User: What surface of the target does the binder cover, and what are the starting sequences?

Advisor: It covers a mostly helical face, rich in alanine and leucine, along with a neighbouring turn and the edge of some strands. The target is a predicted transcriptional regulator from Rhodospirillales, possibly just one domain of it, and the binder is a nanobody.

Target: MLETFETVAKAVADPTRIRILKVLEGGELCVCQITAVLDLAPATVSKHLAALKVAGLLQQRRDGKWIYYRLAERDLNPYARAFLALVATALDDDQTIAVDAEALARVSAADLAVLCERARATFVPEEKP

Starting binder: EVQLVESGGGLVQPGGSLRLSCAASGGTSSSKVMGWFRQAPGKEREFVAAIVTNLGVAAYADSVKGRFTISADNSKNTAYLQMNSLKPEDTAVYYCAKLPGPRKYDWGQGTLVTVSS

Computed backbone of the complex, before any changes:
Amino acid sequence: MLETFETVAKAVADPTRIRILKVLEGGELCVCQITAVLDLAPATVSKHLAALKVAGLLQQRRDGKWIYYRLAERDLNPYARAFLALVATALDDDQTIAVDAEALARVSAADLAVLCERARATFVPEEKP
Amino acid sequence: EVQLVESGGGLVQPGGSLRLSCAASGGTSSSKVMGWFRQAPGKEREFVAAIVTNLGVAAYADSVKGRFTISADNSKNTAYLQMNSLKPEDTAVYYCAKLPGPRKYDWGQGTLVTVSS
Repeated sequence: MLETFETVAKAVADPTRIRILKVLEGGELCVCQITAVLDLAPATVSKHLAALKVAGLLQQRRDGKWIYYRLAERDLNPYARAFLALVATALDDDQTIAVDAEALARVSAADLAVLCERARATFVPEEKP
Repeated sequence: EVQLVESGGGLVQPGGSLRLSCAASGGTSSSKVMGWFRQAPGKEREFVAAIVTNLGVAAYADSVKGRFTISADNSKNTAYLQMNSLKPEDTAVYYCAKLPGPRKYDWGQGTLVTVSS
């Protein structure tokens, strides 16, 4: 399991990937939403998400054209489980994490079609009367 | 399958206060973001406030900042919107939503708030 431990350790040894883990504690998000919270280029965010997914820290699902990411809950290797548990109780007083959480509240409330217009969105939100 | 029930709307005079509640039940969603929107007659539905319930962090529309406070009780799966210093322009039907991805919102039926003399 040394190789698995190394893969997880390398995946979490990056401040942007830690920010992604903290943001996803609020629930699953699509790439557009994660990009909007972090204010980074979509390609950069996608590379980080791929690295976290390979390490077993994230799960993805597709819903139409949208790819959603969430913190891993299935087939969780013991090192990924331990790191996610640590992250859940860490950094609650950190300034960067607080700024990201405020952005998450705003982004979660935004119309996804508007958010993803910059990245070619085809989603049309459904509204009730 | 998530069900949302808004309550607490009514008629109030300018400068008054109301507290709206949104109780969520059912479903398997683990979304931790709840929000309030409003729609006045002839206007688009607009964002009012949202809270990341597991972190206690909120965001507000500029038009309500300082007057409205969103909060959550995780043990009851309930979000609250405390509305103070109400103005006639706050008159609208208020809707709550759980805000996972933007694919579809489960909206409640809405609760009418009327601010009038």

Every structure and outcome here is computed, not measured. Numbering runs sequentially along each chain, without an antibody scheme. Each mutant is built from and compared with the parent sequence, meaning the best design so far.

User: The binder's K32, in CDR1, rests on target G26 with a hydrogen bond between their backbones, while R103, in CDR3, forms a salt bridge with target D63. True or false: K32V+R103F strengthens predicted binding.

Advisor: False; predicted binding gets much weaker, and the mutant has no reliable pose. Phenylalanine cannot keep the salt bridge, and branched valine may strain the backbone contact, but either edit could be responsible.

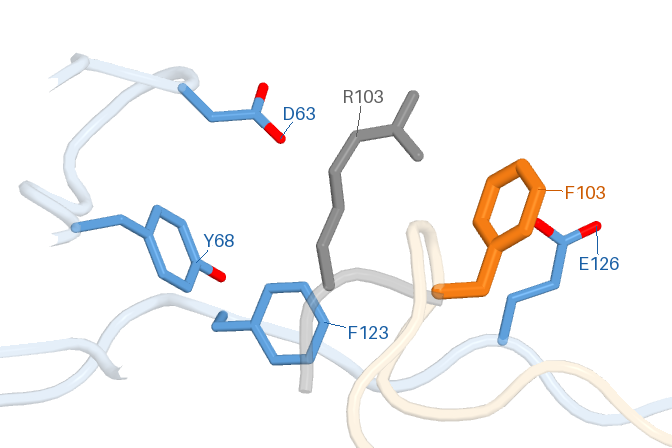
R103F near target D63 and Y68, with the old side chain gray, the new one orange and target residues blue. Each close-up shows one of several predicted models, with close polar atoms joined by dashes; the text follows the consensus of the predictions, so the two can differ.

User: Binder S31 only grazes target G26, and L99, in CDR3, lies against target S108 and A109. Rate S31N+L99P as a modification.

Advisor: Harmful, most likely: predicted binding falls, and the binder's placement becomes uncertain. Proline may lose leucine's nonpolar contact and bend CDR3, though S31N could also contribute.

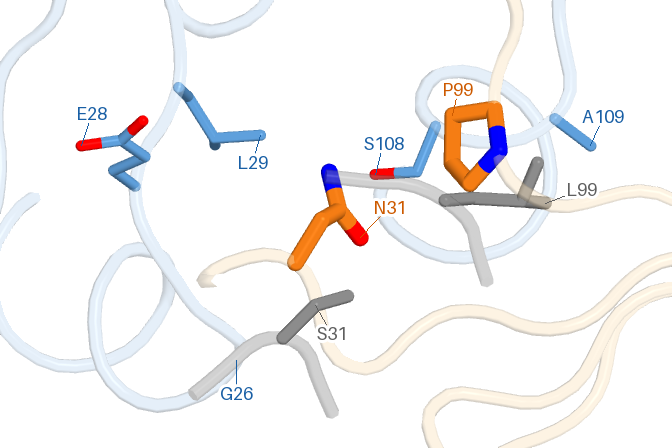
L99P and S31N with target G26, E28, S108 and A109.

User: In CDR3, P102 sits against target Y68 and L112, and Y105 hydrogen-bonds to the backbone of target A110. True or false: relative to the parent sequence, P102R+Y105R would favor binding.

Advisor: True, by prediction, so this becomes the parent sequence. Neither arginine holds a steady target contact, and binder A59 loses touch with target A105. The contacts don't explain the gain.

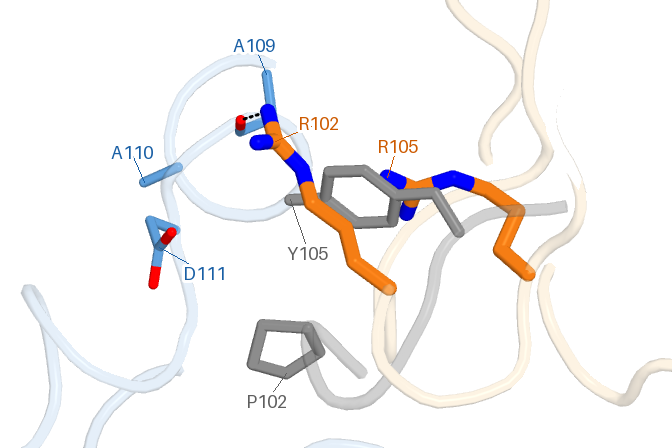
P102R and Y105R beside target A109, A110 and D111.

User: Binder V52, in CDR2, nestles against L104 and A105 on a target helix. What happens to affinity when V52L is introduced?

Advisor: Predicted affinity falls sharply, and no dependable pose remains. Leucine is also nonpolar but reaches one carbon farther, which suggests that this spot has a tight limit on size and shape.

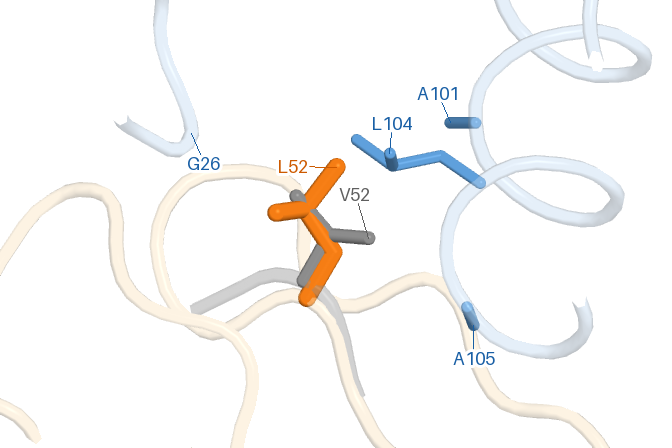
V52L facing target A101, L104 and A105.

User: Binder L55 brushes target E25 and A101, and L99 covers target S108 and A109. How does L55E+L99D fare against the parent sequence?

Advisor: It fares far worse in the prediction, with no settled pose. Aspartate may bury a charge against the helix, and glutamate may repel target E25. Both replacements of L99 accompany losses, but neither is tested alone.

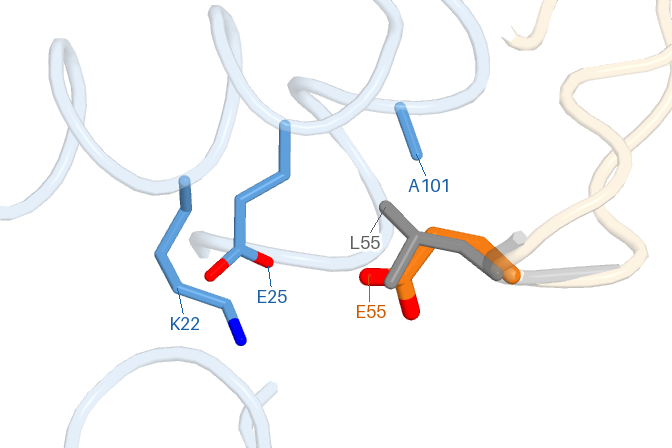
L55E near target K22, E25 and A101.

User: Binder S30 skims target G26, G27 and E28, while A59, in CDR2, leans on target R106. True or false: S30H+A59W strengthens predicted binding.

Advisor: False; it gets much weaker, and the model cannot place the binder with confidence. Tryptophan plausibly needs more room than the helix leaves, although the histidine's share is unknown.

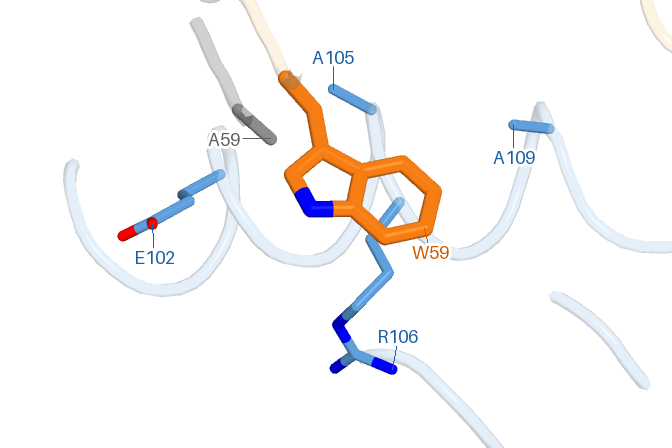
A59W beside target E102, A105, R106 and A109.

User: Binder V52 contacts target L104 and A105, whereas K104, in CDR3, has no lasting target contact. Rate V52R+K104L.

Advisor: Very harmful, most likely, with no trustworthy predicted pose. Arginine brings length and charge to a small nonpolar site. Given V52L, it is the likelier cause, but K104L is not cleared.

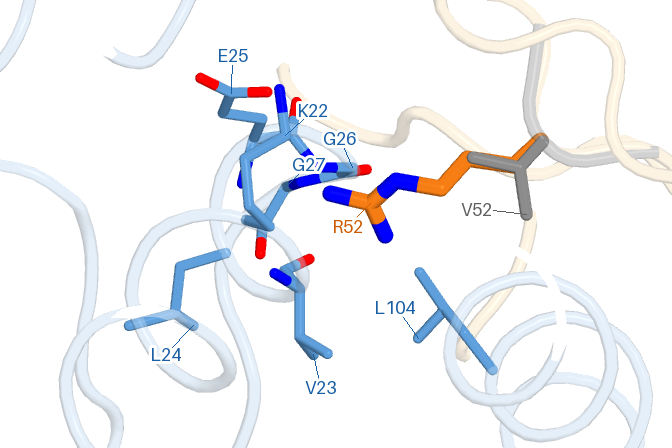
V52R with target K22, E25, G26 and L104.

User: Binder K32 touches target G26, and their backbones share a hydrogen bond. True or false: relative to the parent sequence, K32Y would favor binding.

Advisor: False; it is predicted to disfavor binding. The tyrosine keeps the backbone bond and lies against both E25 and G26, so lost contacts are not the explanation. Lysine's positive charge may suit the acidic surroundings of target E25 and E28 better.

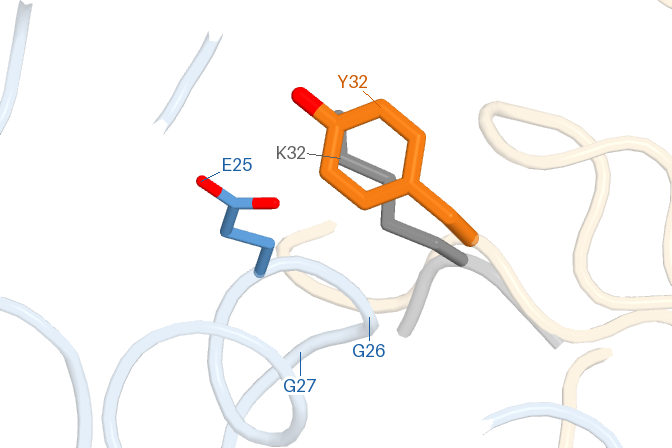
K32Y next to target E25, G26 and G27.

User: Binder V33, in CDR1, meets target L104 and S108, and V57, in CDR2, meets target A101 and E102. What happens to affinity with V33L+V57K?

Advisor: Predicted affinity falls steeply, leaving the pose unresolved. Lysine might seem a good partner for E102, but both edits lengthen side chains that already touch the helix. Crowding at either could be to blame.

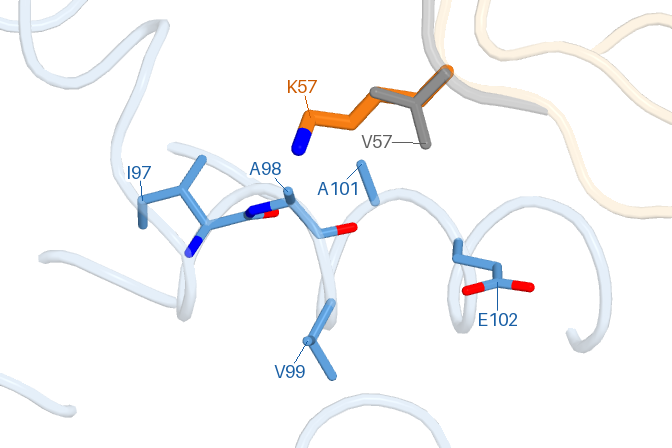
V57K near target I97, A98, A101 and E102.

User: Binder A50, in CDR2, rests on target A105, and V33 on target L104 and S108. How does V33T+A50G compare with the parent sequence?

Advisor: It is predicted to fare far worse, and no convincing pose emerges. Threonine swaps a methyl for a hydroxyl, and glycine removes a methyl outright. With the previous mutant, this suggests a close nonpolar fit, though no edit is isolated.

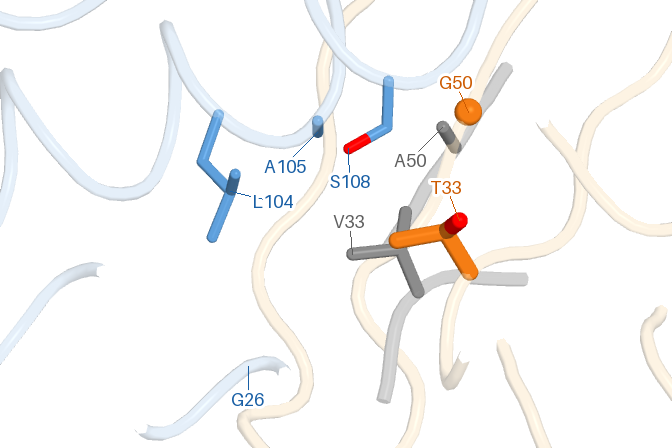
V33T and A50G facing target L104, A105 and S108.

User: Binder L55 lightly touches target E25 and A101, and G101, in CDR3, makes no consistent contact. True or false: L55P+G101P strengthens predicted binding.

Advisor: False; it gets weaker. P55 just reaches target D92, P101 grazes target S108, and binder R102 gains a hydrogen bond to the backbone of target E28. The prolines may restrict the loops in ways that outweigh these small additions.

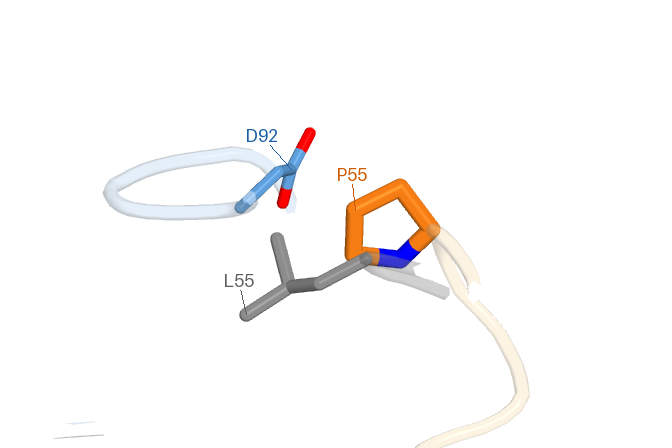
L55P near target D92.

User: Binder K32 has its backbone bond to target G26, and V52 sits on target L104 and A105. Rate K32S+V52F.

Advisor: Strongly harmful, most likely; the prediction offers no reliable pose. Like leucine and arginine, phenylalanine is probably too large for position 52. Losing the lysine may add to the cost.

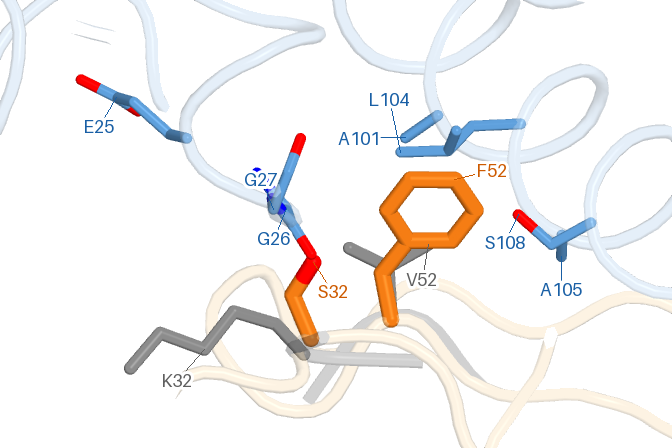
V52F and K32S with target E25, G26, L104 and A105.

User: Binder S31 makes only glancing contact with target G26 and G27. True or false: relative to the parent sequence, S31Y would favor binding.

Advisor: False; it is expected to disfavor binding. The tyrosine finds no steady partner. Binder L55 gains contact with target D92, but K32 loses its bond to G26, and V52 comes away from L104 and A105. A change at the rim seems to shift the centre of the interface.

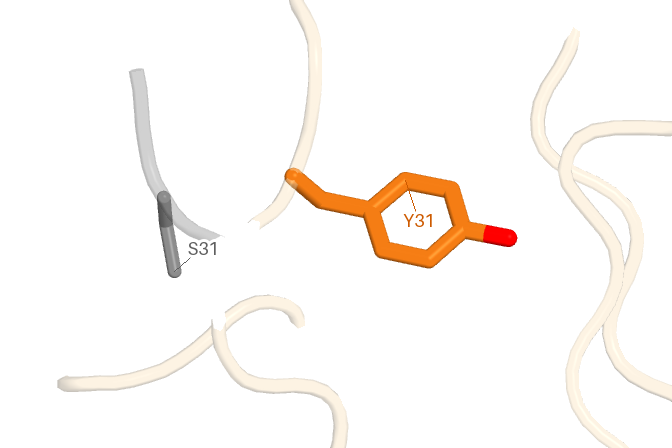
S31Y, with no target residue close enough to be drawn.

User: Binder N54, in CDR2, hydrogen-bonds to the backbone of target E25. What happens to affinity when N54Y is introduced?

Advisor: Predicted affinity rises greatly, and this becomes the parent sequence. Y54 hydrogen-bonds to the backbone at target K22 and G26 and lies against E25 and G26. Binder L55 settles on target D92, while K32 gives up its backbone bond. Tyrosine probably suits this helix end because its ring covers the surface while its hydroxyl can reach exposed backbone groups.

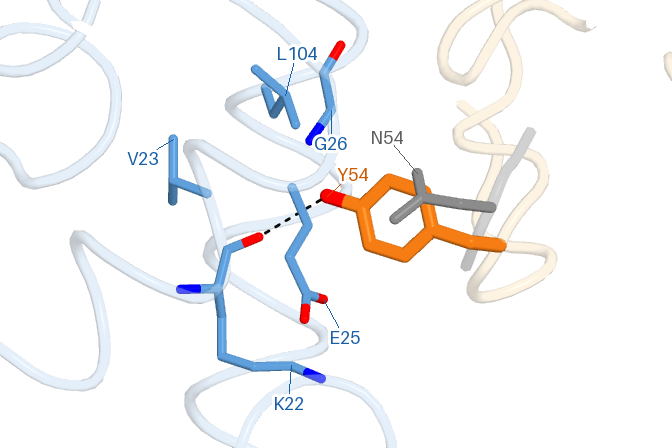
N54Y among target K22, V23, E25, G26 and L104.

User: Binder Y54 now has those bonds to K22 and G26 and covers E25 and G26. How does Y54L fare against the parent sequence?

Advisor: It fares far worse by prediction, losing any dependable pose. Leucine has neither a flat ring nor a side chain that can hydrogen-bond, so nonpolar bulk alone appears insufficient here.

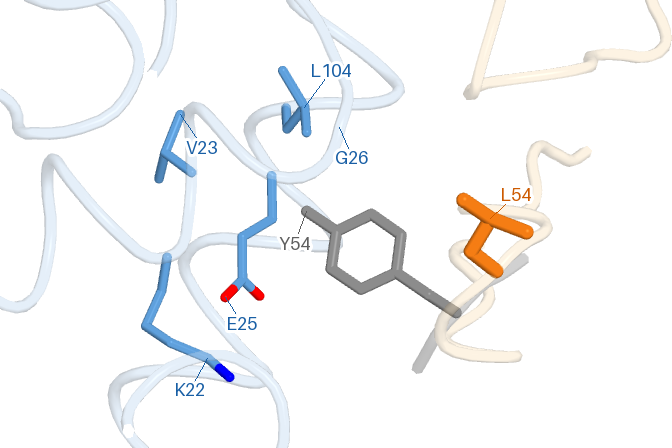
Y54L among target K22, V23, E25, G26 and L104.

User: Binder P100 brushes target Q33 and S108. In the current parent sequence, R102 forms a salt bridge with target E28 and touches Y68, but also sits near the positive R61. True or false: P100D+R102S strengthens predicted binding.

Advisor: True, it improves, and the parent sequence takes both edits. D100 only grazes target E28, and S102 has no steady contact. Elsewhere, binder K32 regains its bond to G26, R103 rests on target W66, and R105 hydrogen-bonds to the backbone of target S108. Relieving repulsion from R61 or freeing the loop from proline may let these neighbours settle; the two edits cannot be separated.

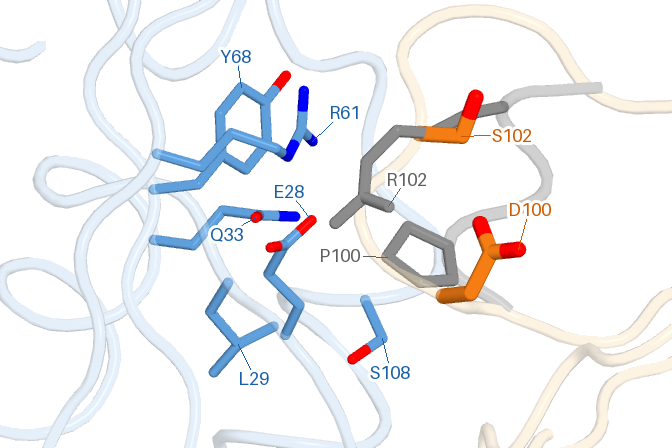
R102S and P100D with target E28, Q33, R61, Y68 and S108.

User: Binder A59 leans on target R106, while R103 pairs with target D63 and lies against W66 and L112. True or false: relative to the parent sequence, A59S+R103P would favor binding.

Advisor: False; it is predicted to disfavor binding. P103 retains only the L112 contact, and S59 merely skims E102, A105 and R106. Binder Y60 loses its backbone hydrogen bond to R106, although K65 also moves away from that like charge. The missing salt bridge is a plausible cause, as with R103F, but looser contact around position 59 could matter too.

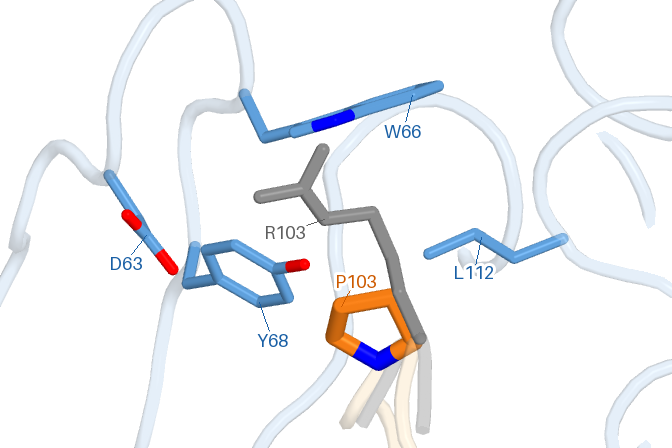
R103P near target D63, W66, Y68 and L112.

User: Which design comes out best overall?

Advisor: The one carrying N54Y+P100D+P102S+Y105R relative to the start, with position 102 passing through arginine on the way. It has a confidently modelled interface and is predicted to bind far better than the starting binder.

Final binder: EVQLVESGGGLVQPGGSLRLSCAASGGTSSSKVMGWFRQAPGKEREFVAAIVTYLGVAAYADSVKGRFTISADNSKNTAYLQMNSLKPEDTAVYYCAKLDGSRKRDWGQGTLVTVSS

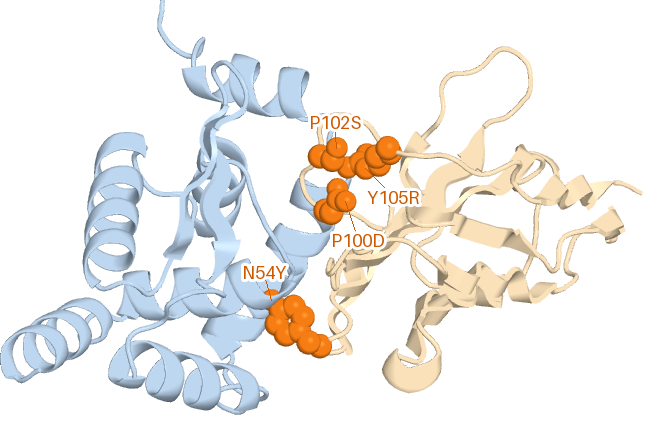
The final complex, with the target pale blue, the binder pale orange and side chains that differ from the start as orange spheres.

User: What does this target want from a binder?

Advisor: The predictions favor a close, largely nonpolar fit along the target helix from A101 to A109. Binder V33, A50, V52, V57 and A59 supply compact side chains, L99 covers S108 and A109, and framework F37 and F47 also meet A109. The evidence is firmest for V52, where even leucine alone is costly; the other tested positions in this group change only in pairs.

Around that centre, they favor tyrosine at binder position 54, offering both a ring and hydrogen bonding to the target's K22 to G26 stretch. Lysine is preferred at 32, beside G26, and arginine at 103, by D63, W66 and L112. The CDR3 combination of D100, S102 and R105 is favored too, without clear individual credit.

They argue against larger side chains at 52, leucine at 54 and tyrosine at 31 or 32. More tentatively, avoid new bulk or charge against the helix, trimming its nonpolar contacts, and new prolines in the binding loops. An added contact does not by itself mean better predicted binding.